Mutational analysis of a minibinder against a bacterial MmcQ/YjbR family protein

The target is a bacterial MmcQ/YjbR family DNA-binding protein.

Target sequence: MRRDFSKTEALMTSLRALCANLPGSEEYVMVHHPAFRVGKKPFAIAGLADTREEPTLTINLGPMMQGELLDDPRFVRSPYIGRHGWVTVQAKALKKVELQRLVLDSWRRVASKKHLKERDGDGIEER

Starting binder sequence: MKKEALKKVLKIVMAVISILNGEEDEEIKKIKDRILESLDGKGVDSAIKELKEVIKKKLKDYPEEAKQLFERIKKVMKEN

Backbone model:
């Protein structure tokens, strides 16, 4: 029987809403995992924890921010890829504003200069 | 047991390659299917050889990650 990925739907709904405002973002399936990418690079990956199938979020914050965040027990260094700044957290452990900030930070790290300008530069220019 | 354990390691390896290398979804599926065909047609030892070659090629710029994946393959095969 297949795993029940319906448990990630609430997380995916939130990610879709957040990523609608992130230039160049695209939803796709990364080796069975719902995910988001910008310029062909993933920045948010949804998954299920092994033991209880709780929804997880895996994001790239870079080694420096990762180091600071790992003092918080909700976050773990992602297996194999963690050396490159990836962390994993259960979605239910995040407040809505925390989810928003983490996804934005991951997108900012991965996005091109063009996409960064499309989000940030337009606001500056309008002043 | 070895076949099922290798299939689980294969998924892990392909995910790591996809994340670090940014490999296209179609290329990921093609590599995975080729290794699974070798597993079914030639057996576990041939599939492991092919998986190791993929790791070397696709993660050449990530030697520490490749090393960790080689160790995972070794551990899983000893335990199964």
């Amino acid at each position: 029987m297949r795993r029940d990925f319906s448990k990630t739907e609430a997380l995916m709904t939130s990610l879709r809403a957040l990523c609608a405002n992130l230039p160049g973002s695209e939803e796709y399936v990364m080796v069975h995992h719902p995910a988001f990418r910008v310029g062909k690079k993933p920045f948010a990956i949804a998954g299920l924890a092994d033991t209880r199938e709780e929804p997880t979020l895996t994001i790239n914050l870079g080694p420096m921010m990762q180091g600071e965040l790992l003092d918080d027990p909700r976050f773990v260094r992602s297996p194999y890829i963690g050396r490159h700044g990836w962390v994993t957290v259960q979605a239910k452990a995040l407040k809505k504003v925390e989810l928003q900030r983490l996804v934005l930070d991951s997108w900012r790290r991965v996005a091109s200069k063009k996409h960064l300008k499309e989000r940030d530069g337009d606001g500056i220019e309008e002043r | 047991m070895k076949k099922e354990a290798l299939k689980k390691v294969l998924k892990i390896v392909m995910a790591v390659i996809s994340i670090l290398n940014g490999e296209e979804d179609e290329e990921i599926k093609k590599i995975k299917d080729r290794i699974l065909e070798s597993l079914d047609g030639k057996g576990v030892d041939s599939a492991i050889k092919e998986l190791k070659e993929v790791i070397k090629k696709k993660l050449k710029d990530y030697p520490e990650e490749a090393k960790q994946l080689f160790e995972r393959i070794k551990k899983v095969m000893k335990e199964n």

All structures and changes in binding described here come from computational prediction, and none has been measured in the laboratory.

The first round introduces D25Q in the binder's second helix, and the variant comes out ahead in the prediction. The aspartate lies against target Y28 and forms a salt bridge with R37. Glutamine gives up that bridge but keeps Y28, reaches M30 and hydrogen bonds to the backbone of V31. A longer, neutral amide seems to suit this edge of the target better than a short acid, and the variant becomes the incumbent.

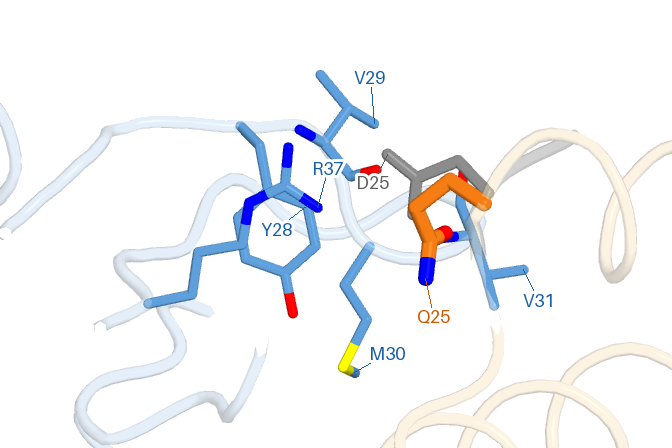
D25Q near target Y28, V29, M30, V31 and R37, with the old side chain in gray, the new one in orange and target residues in blue. The close-ups each come from a single predicted structure, whose polar contacts are dashed; the text counts only contacts that most of the models share.

The second round combines V16I, S18D and Q25D, and scores below the incumbent. In the first helix, I16 touches target Y80 and I81 just as valine does, while D18 stays on M30 and adds a hydrogen bond to Y28. The restored aspartate at 25, however, finds no steady partner, and the binder's links to target K40 and H32 weaken. Losing the glutamine is a plausible cause, and Q25 stays.

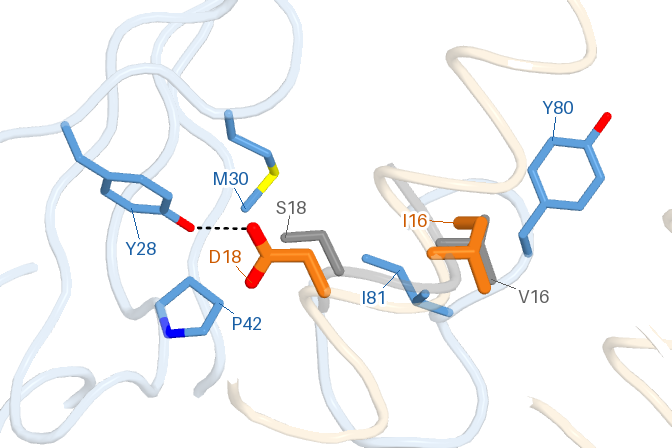
V16I and S18D with target Y28, M30, P42, Y80 and I81.

M14V, Q25V and E65T together are predicted to be harmful and are set aside. Binder V14 still meets target V31, but V25 retains only Y28, having no side-chain group that can hydrogen bond. In the fourth helix, T65 exchanges the glutamate's hydrogen bond to target H84 for one to the Y80 backbone. Either change in polar contacts could be responsible.

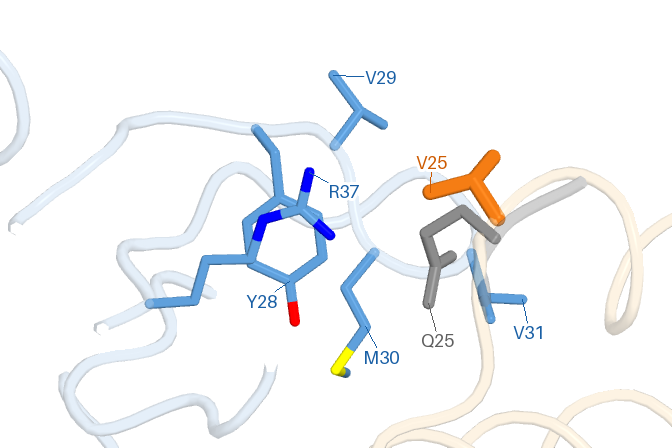
Q25V with target Y28, V29, M30, V31 and R37.

With A15Y and Y62F, the binder is more likely to bind, by the model. Alanine in the first helix hardly reaches the target, whereas tyrosine rests against its M30 and H33, probably filling space left empty. In a binder loop, F62 keeps the contact with target H84 without a hydroxyl. Position 15 shows the more visible change, although neither mutation is tested alone, and both are carried forward.

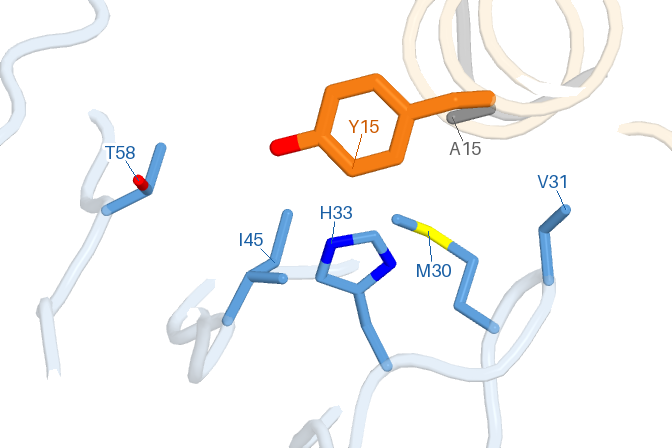
A15Y with target M30, V31, H33, I45 and T58.

The next round pairs Q25A with Q68I and comes out behind in the prediction. In the fourth helix, I68 lies on target Y80 as the glutamine does. Alanine at 25 is too short to hold Y28, M30 or the V31 backbone, which is the likelier source of the loss. Neither is kept.

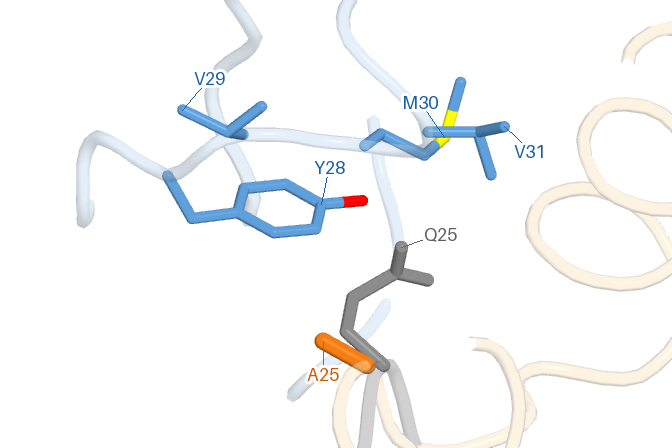
Q25A with target Y28, V29, M30 and V31.

E24D, in the loop after the binder's first helix, is predicted to be harmless but brings no gain. The shorter acid loses the packing and salt bridge with target K40, suggesting that this exposed pairing contributes little. The incumbent retains E24.

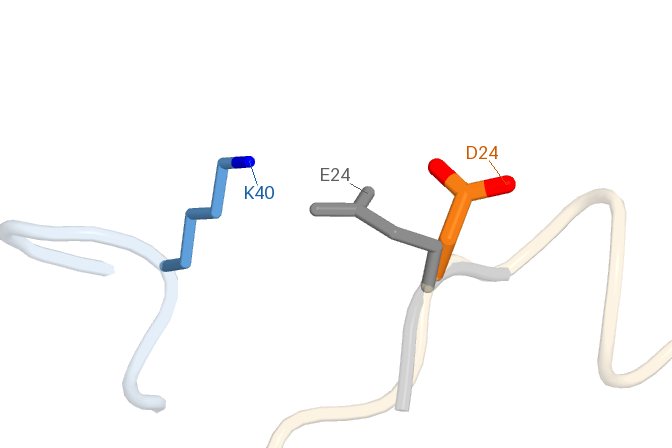
E24D with target K40.

A variant carrying K11H, I19V and K32E scores above the incumbent and replaces it. Where lysine only brushes the target, H11 leans on its V31 and hydrogen bonds to H33. Binder V19 keeps the hydrophobic contacts with target M30, I81 and W86 but gives up I45, which binder Y15 now reaches. The smaller residue may leave room for the tyrosine. Binder E32 hydrogen bonds to target H32, as the lysine does. The individual contributions cannot be separated.

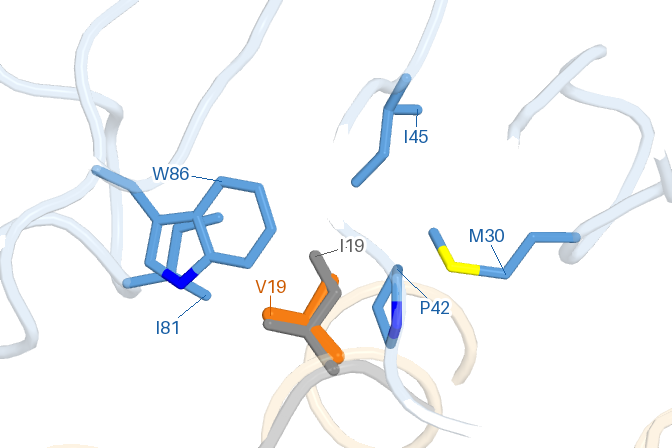
I19V with target M30, P42, I45, I81 and W86.

H11Y with E65R is predicted to be very harmful, and both are discarded. Binder Y11 preserves the histidine's contacts and adds packing on target M1 and H33. At 65, arginine removes a salt bridge to target R83 and a hydrogen bond to H84, and places a positive charge beside R83. Despite a new hydrogen bond to the Y80 backbone, repulsion is a reasonable explanation.

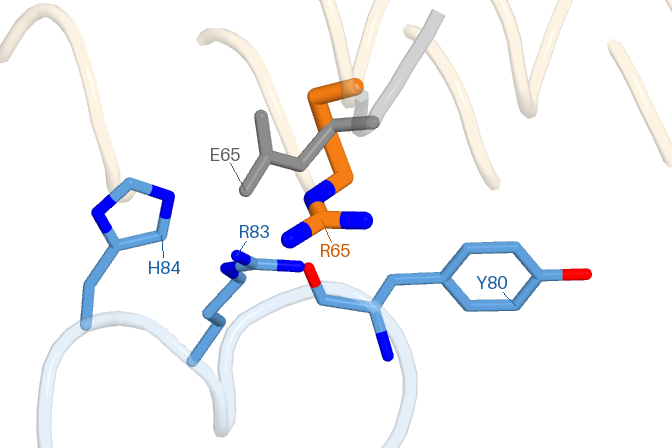
E65R with target Y80, R83 and H84.

Q25F, F62L and E65S also leave the binder far behind in the prediction. Its F25 spreads over target Y28, V29 and M30 but cannot hydrogen bond to V31. Meanwhile L62 and S65 both largely withdraw from target H84, and the salt bridge to R83 disappears. Polar contacts are thus lost at two separate places, and the incumbent stands.

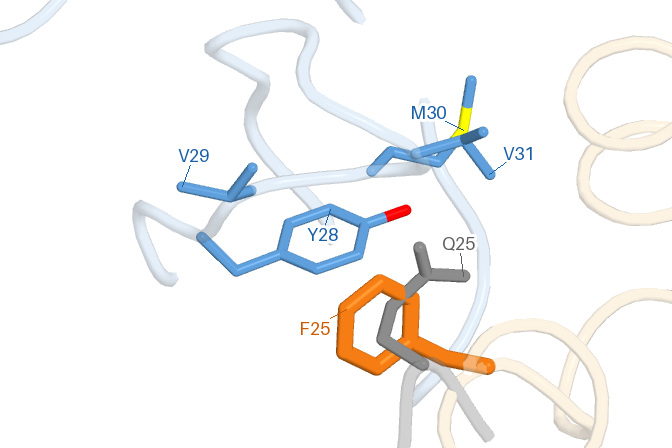
Q25F with target Y28, V29, M30 and V31.

The combination of K7R, M14L and K78E is predicted to be helpful and is adopted. Only binder L14 holds a steady contact, lying on target V31 as methionine does. Nearby, binder H11 trades its hydrogen bond to target H33 for packing on H32, and binder E24 settles against K40. These modest shifts do not clearly explain the gain.

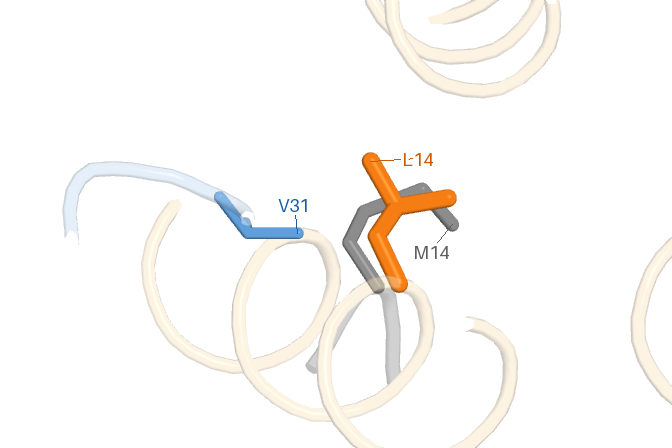
M14L with target V31.

Y15R, V19L and F62N make the design much less likely to bind, by the model. Binder R15 hydrogen bonds to target H33 and touches V31, but abandons M30 and I45. The larger L19 extends to target P42 and I45, while N62 nearly loses H84. Replacing both aromatic rings with polar groups probably costs more than the leucine can supply, and the set is rejected.

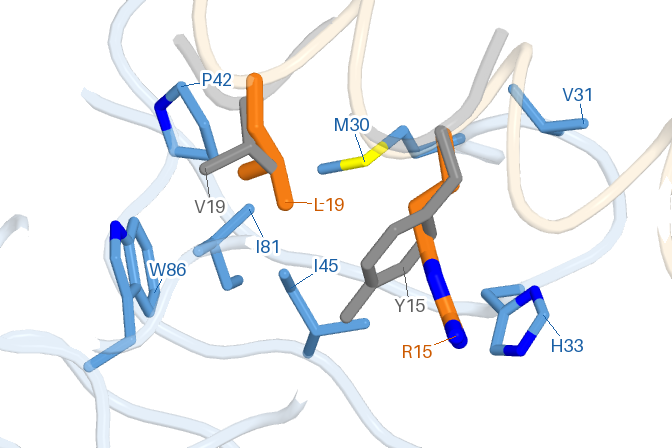
V19L and Y15R with target M30, V31, H33, P42, I45, I81 and W86.

K67E scores level with the incumbent and is not retained. Neither residue at this fourth-helix position has a lasting contact with the target, which fits the indifference to a reversal of charge.

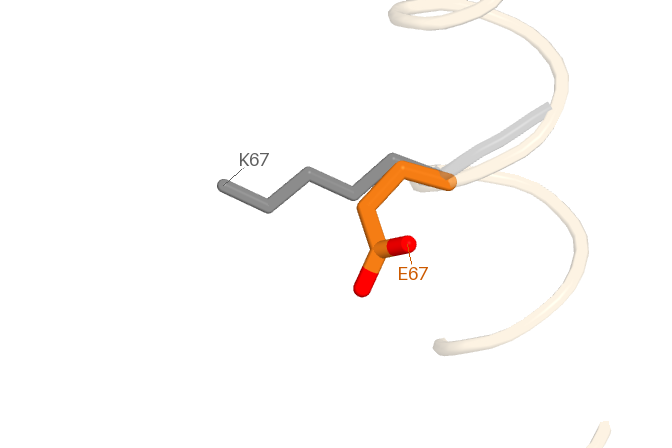
K67E, with no target residue near enough to be drawn.

M77L is likewise neutral in the prediction. It exchanges one hydrophobic side chain for another late in the same helix, away from the interface, and the binder keeps M77.

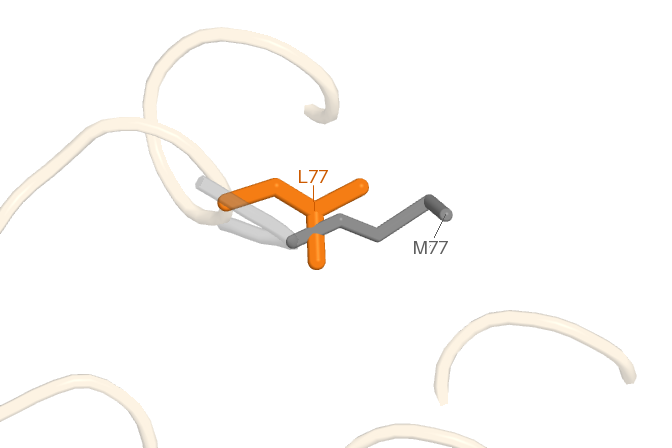
M77L, with no target residue close enough to appear.

When L14F, E65R and L69M are made together, the variant scores far below the incumbent. Binder F14 remains on target V31, but R65 again loses H84 and brings like charge close to R83. Binder M69 lets go of target Y80, and binder V16 and L20 both lose I81. A new salt bridge from binder E64 to R83 evidently does not offset the changes, and none is kept.

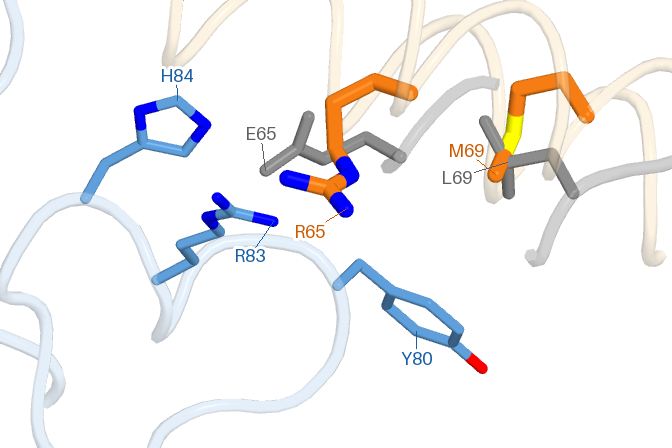
E65R and L69M with target Y80, R83 and H84.

L14Q, F62L and R72P come out far behind in the prediction and are dropped. The model cannot place this binder with confidence, so its contacts are unknown. Glutamine puts a polar group where leucine meets target V31, L62 removes the ring beside H84, and proline may disrupt the binder's fourth helix. Any of these could contribute.

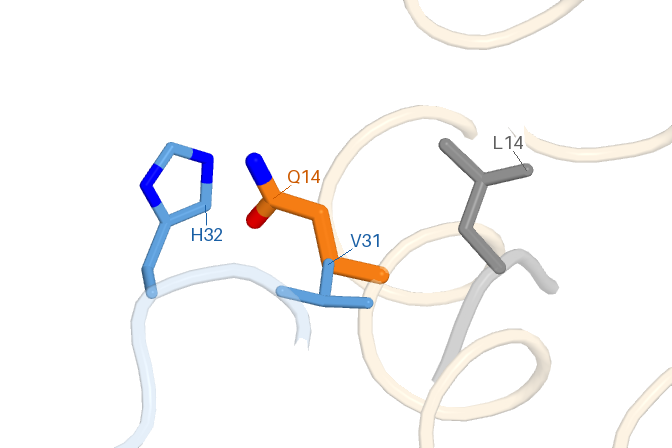
L14Q with target V31 and H32, the variant being laid onto the earlier design's pose.

Q25E, made alone, is predicted to be harmful. Glutamate keeps target Y28 and forms a salt bridge with R37, but loses M30 and the hydrogen bond to the V31 backbone. Because the two side chains are nearly identical in size, the comparison points to the amide, which can donate a hydrogen bond where a carboxylate cannot. Q25 remains.

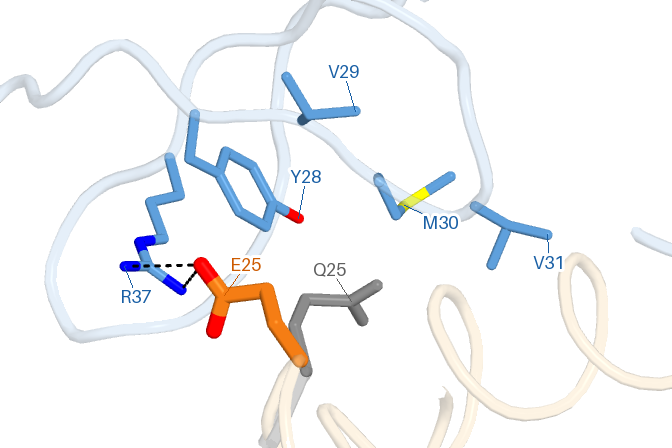
Q25E with target Y28, V29, M30, V31 and R37.

H11V, F70L and R72K jointly come out ahead in the prediction and form the new incumbent. Binder V11 keeps target H32 while releasing V31, position 70 has no steady target contact before or after, and K72 only grazes Y80, as arginine does. No added contact accounts for the improvement, which might arise within the binder itself.

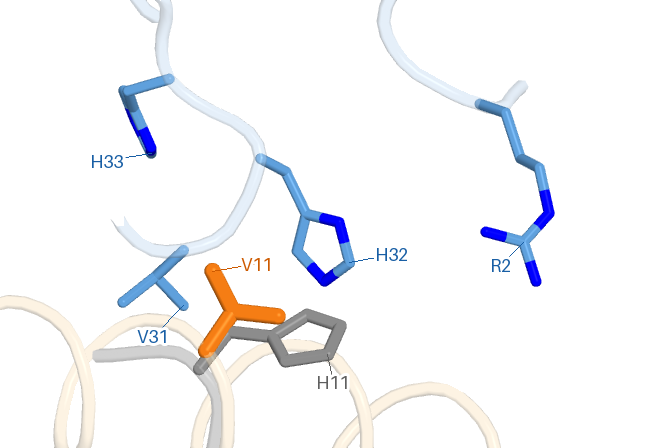
H11V with target R2, V31, H32 and H33.

With V11S, S18F and L69M, binding is much less likely, by the model, and the incumbent is unchanged. Binder S11 loses target H32, and M69 slips away from Y80. The bulky F18 adds Y28 to its contact with M30, but binder Q25 loses M30 and shifts its backbone hydrogen bond from target V31 to V29. The ring may be crowding the glutamine.

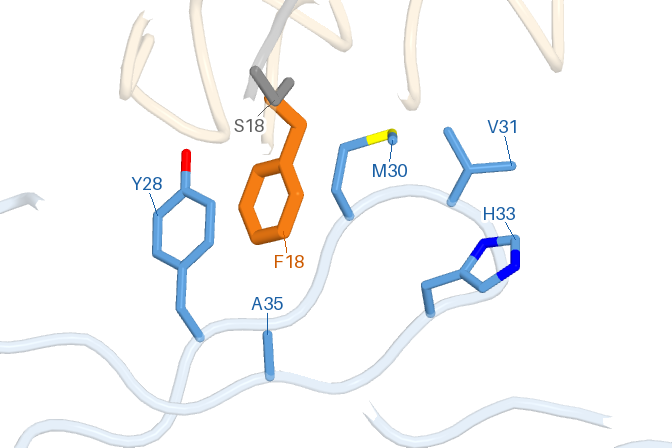
S18F with target Y28, M30, V31, H33 and A35.

L14F, L20V and E64D are predicted to be strongly harmful as a group and are not adopted. Binder F14 still touches target V31, and D64 gains a salt bridge with R83, but the shorter V20 holds H84 while losing I81. Binder E24 no longer packs against target K40, and binder E32 loses its hydrogen bond to H32. Poorer packing at I81 is one possible cause, though it is not isolated.

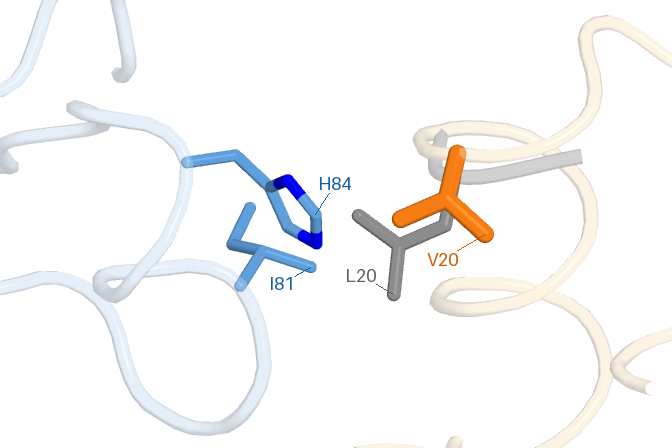
L20V with target I81 and H84.

The best design overall is the one produced by H11V, F70L and R72K. It scores far above the starting binder, has a confidently predicted interface, and carries K7R, K11V, M14L, A15Y, I19V, D25Q, K32E, Y62F, F70L, R72K and K78E.

Final binder sequence: MKKEALRKVLVIVLYVISVLNGEEQEEIKKIEDRILESLDGKGVDSAIKELKEVIKKKLKDFPEEAKQLLEKIKKVMEEN

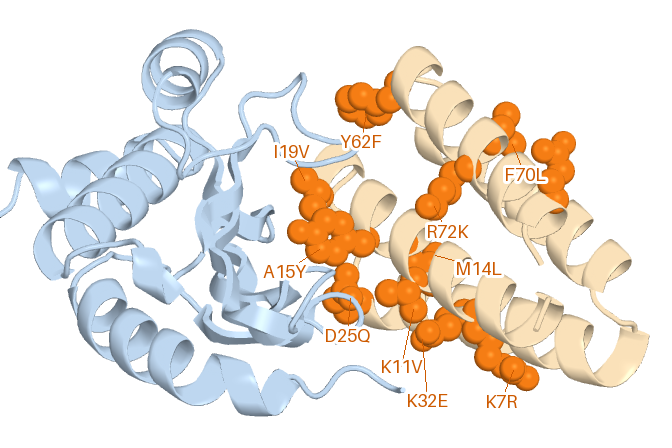
The final complex, with the target in pale blue, the binder in pale orange and side chains that differ from the start as orange spheres.

For this target, the predictions favor a largely hydrophobic first helix with polar contacts on either side. At the centre, binder Y15 lays an aromatic ring on target M30, H33 and I45, beside a compact V19 on M30, I81 and W86 and a small S18 on M30. Aliphatic residues at binder positions 11 and 14 meet target H32 and V31, while I12, V16 and L20 cover the patch formed by target Y80, I81 and H84. The best-supported single preference is glutamine at binder position 25, whose amide reaches the target's V31 backbone and outperforms both acids.

On the other side, the predictions favor an aromatic residue at binder position 62 against target H84, glutamate at 65 near R83 and H84, and leucine at 69 on Y80. They argue against positive charge beside R83, methionine at 69, bulky rings at 14 or 18, a shorter side chain at 20 and proline within the fourth helix, although these warnings all come from combined mutations. Binder positions 24, 67 and 77 tolerate the substitutions tried, and a salt bridge gained or lost is by itself a poor guide to predicted binding.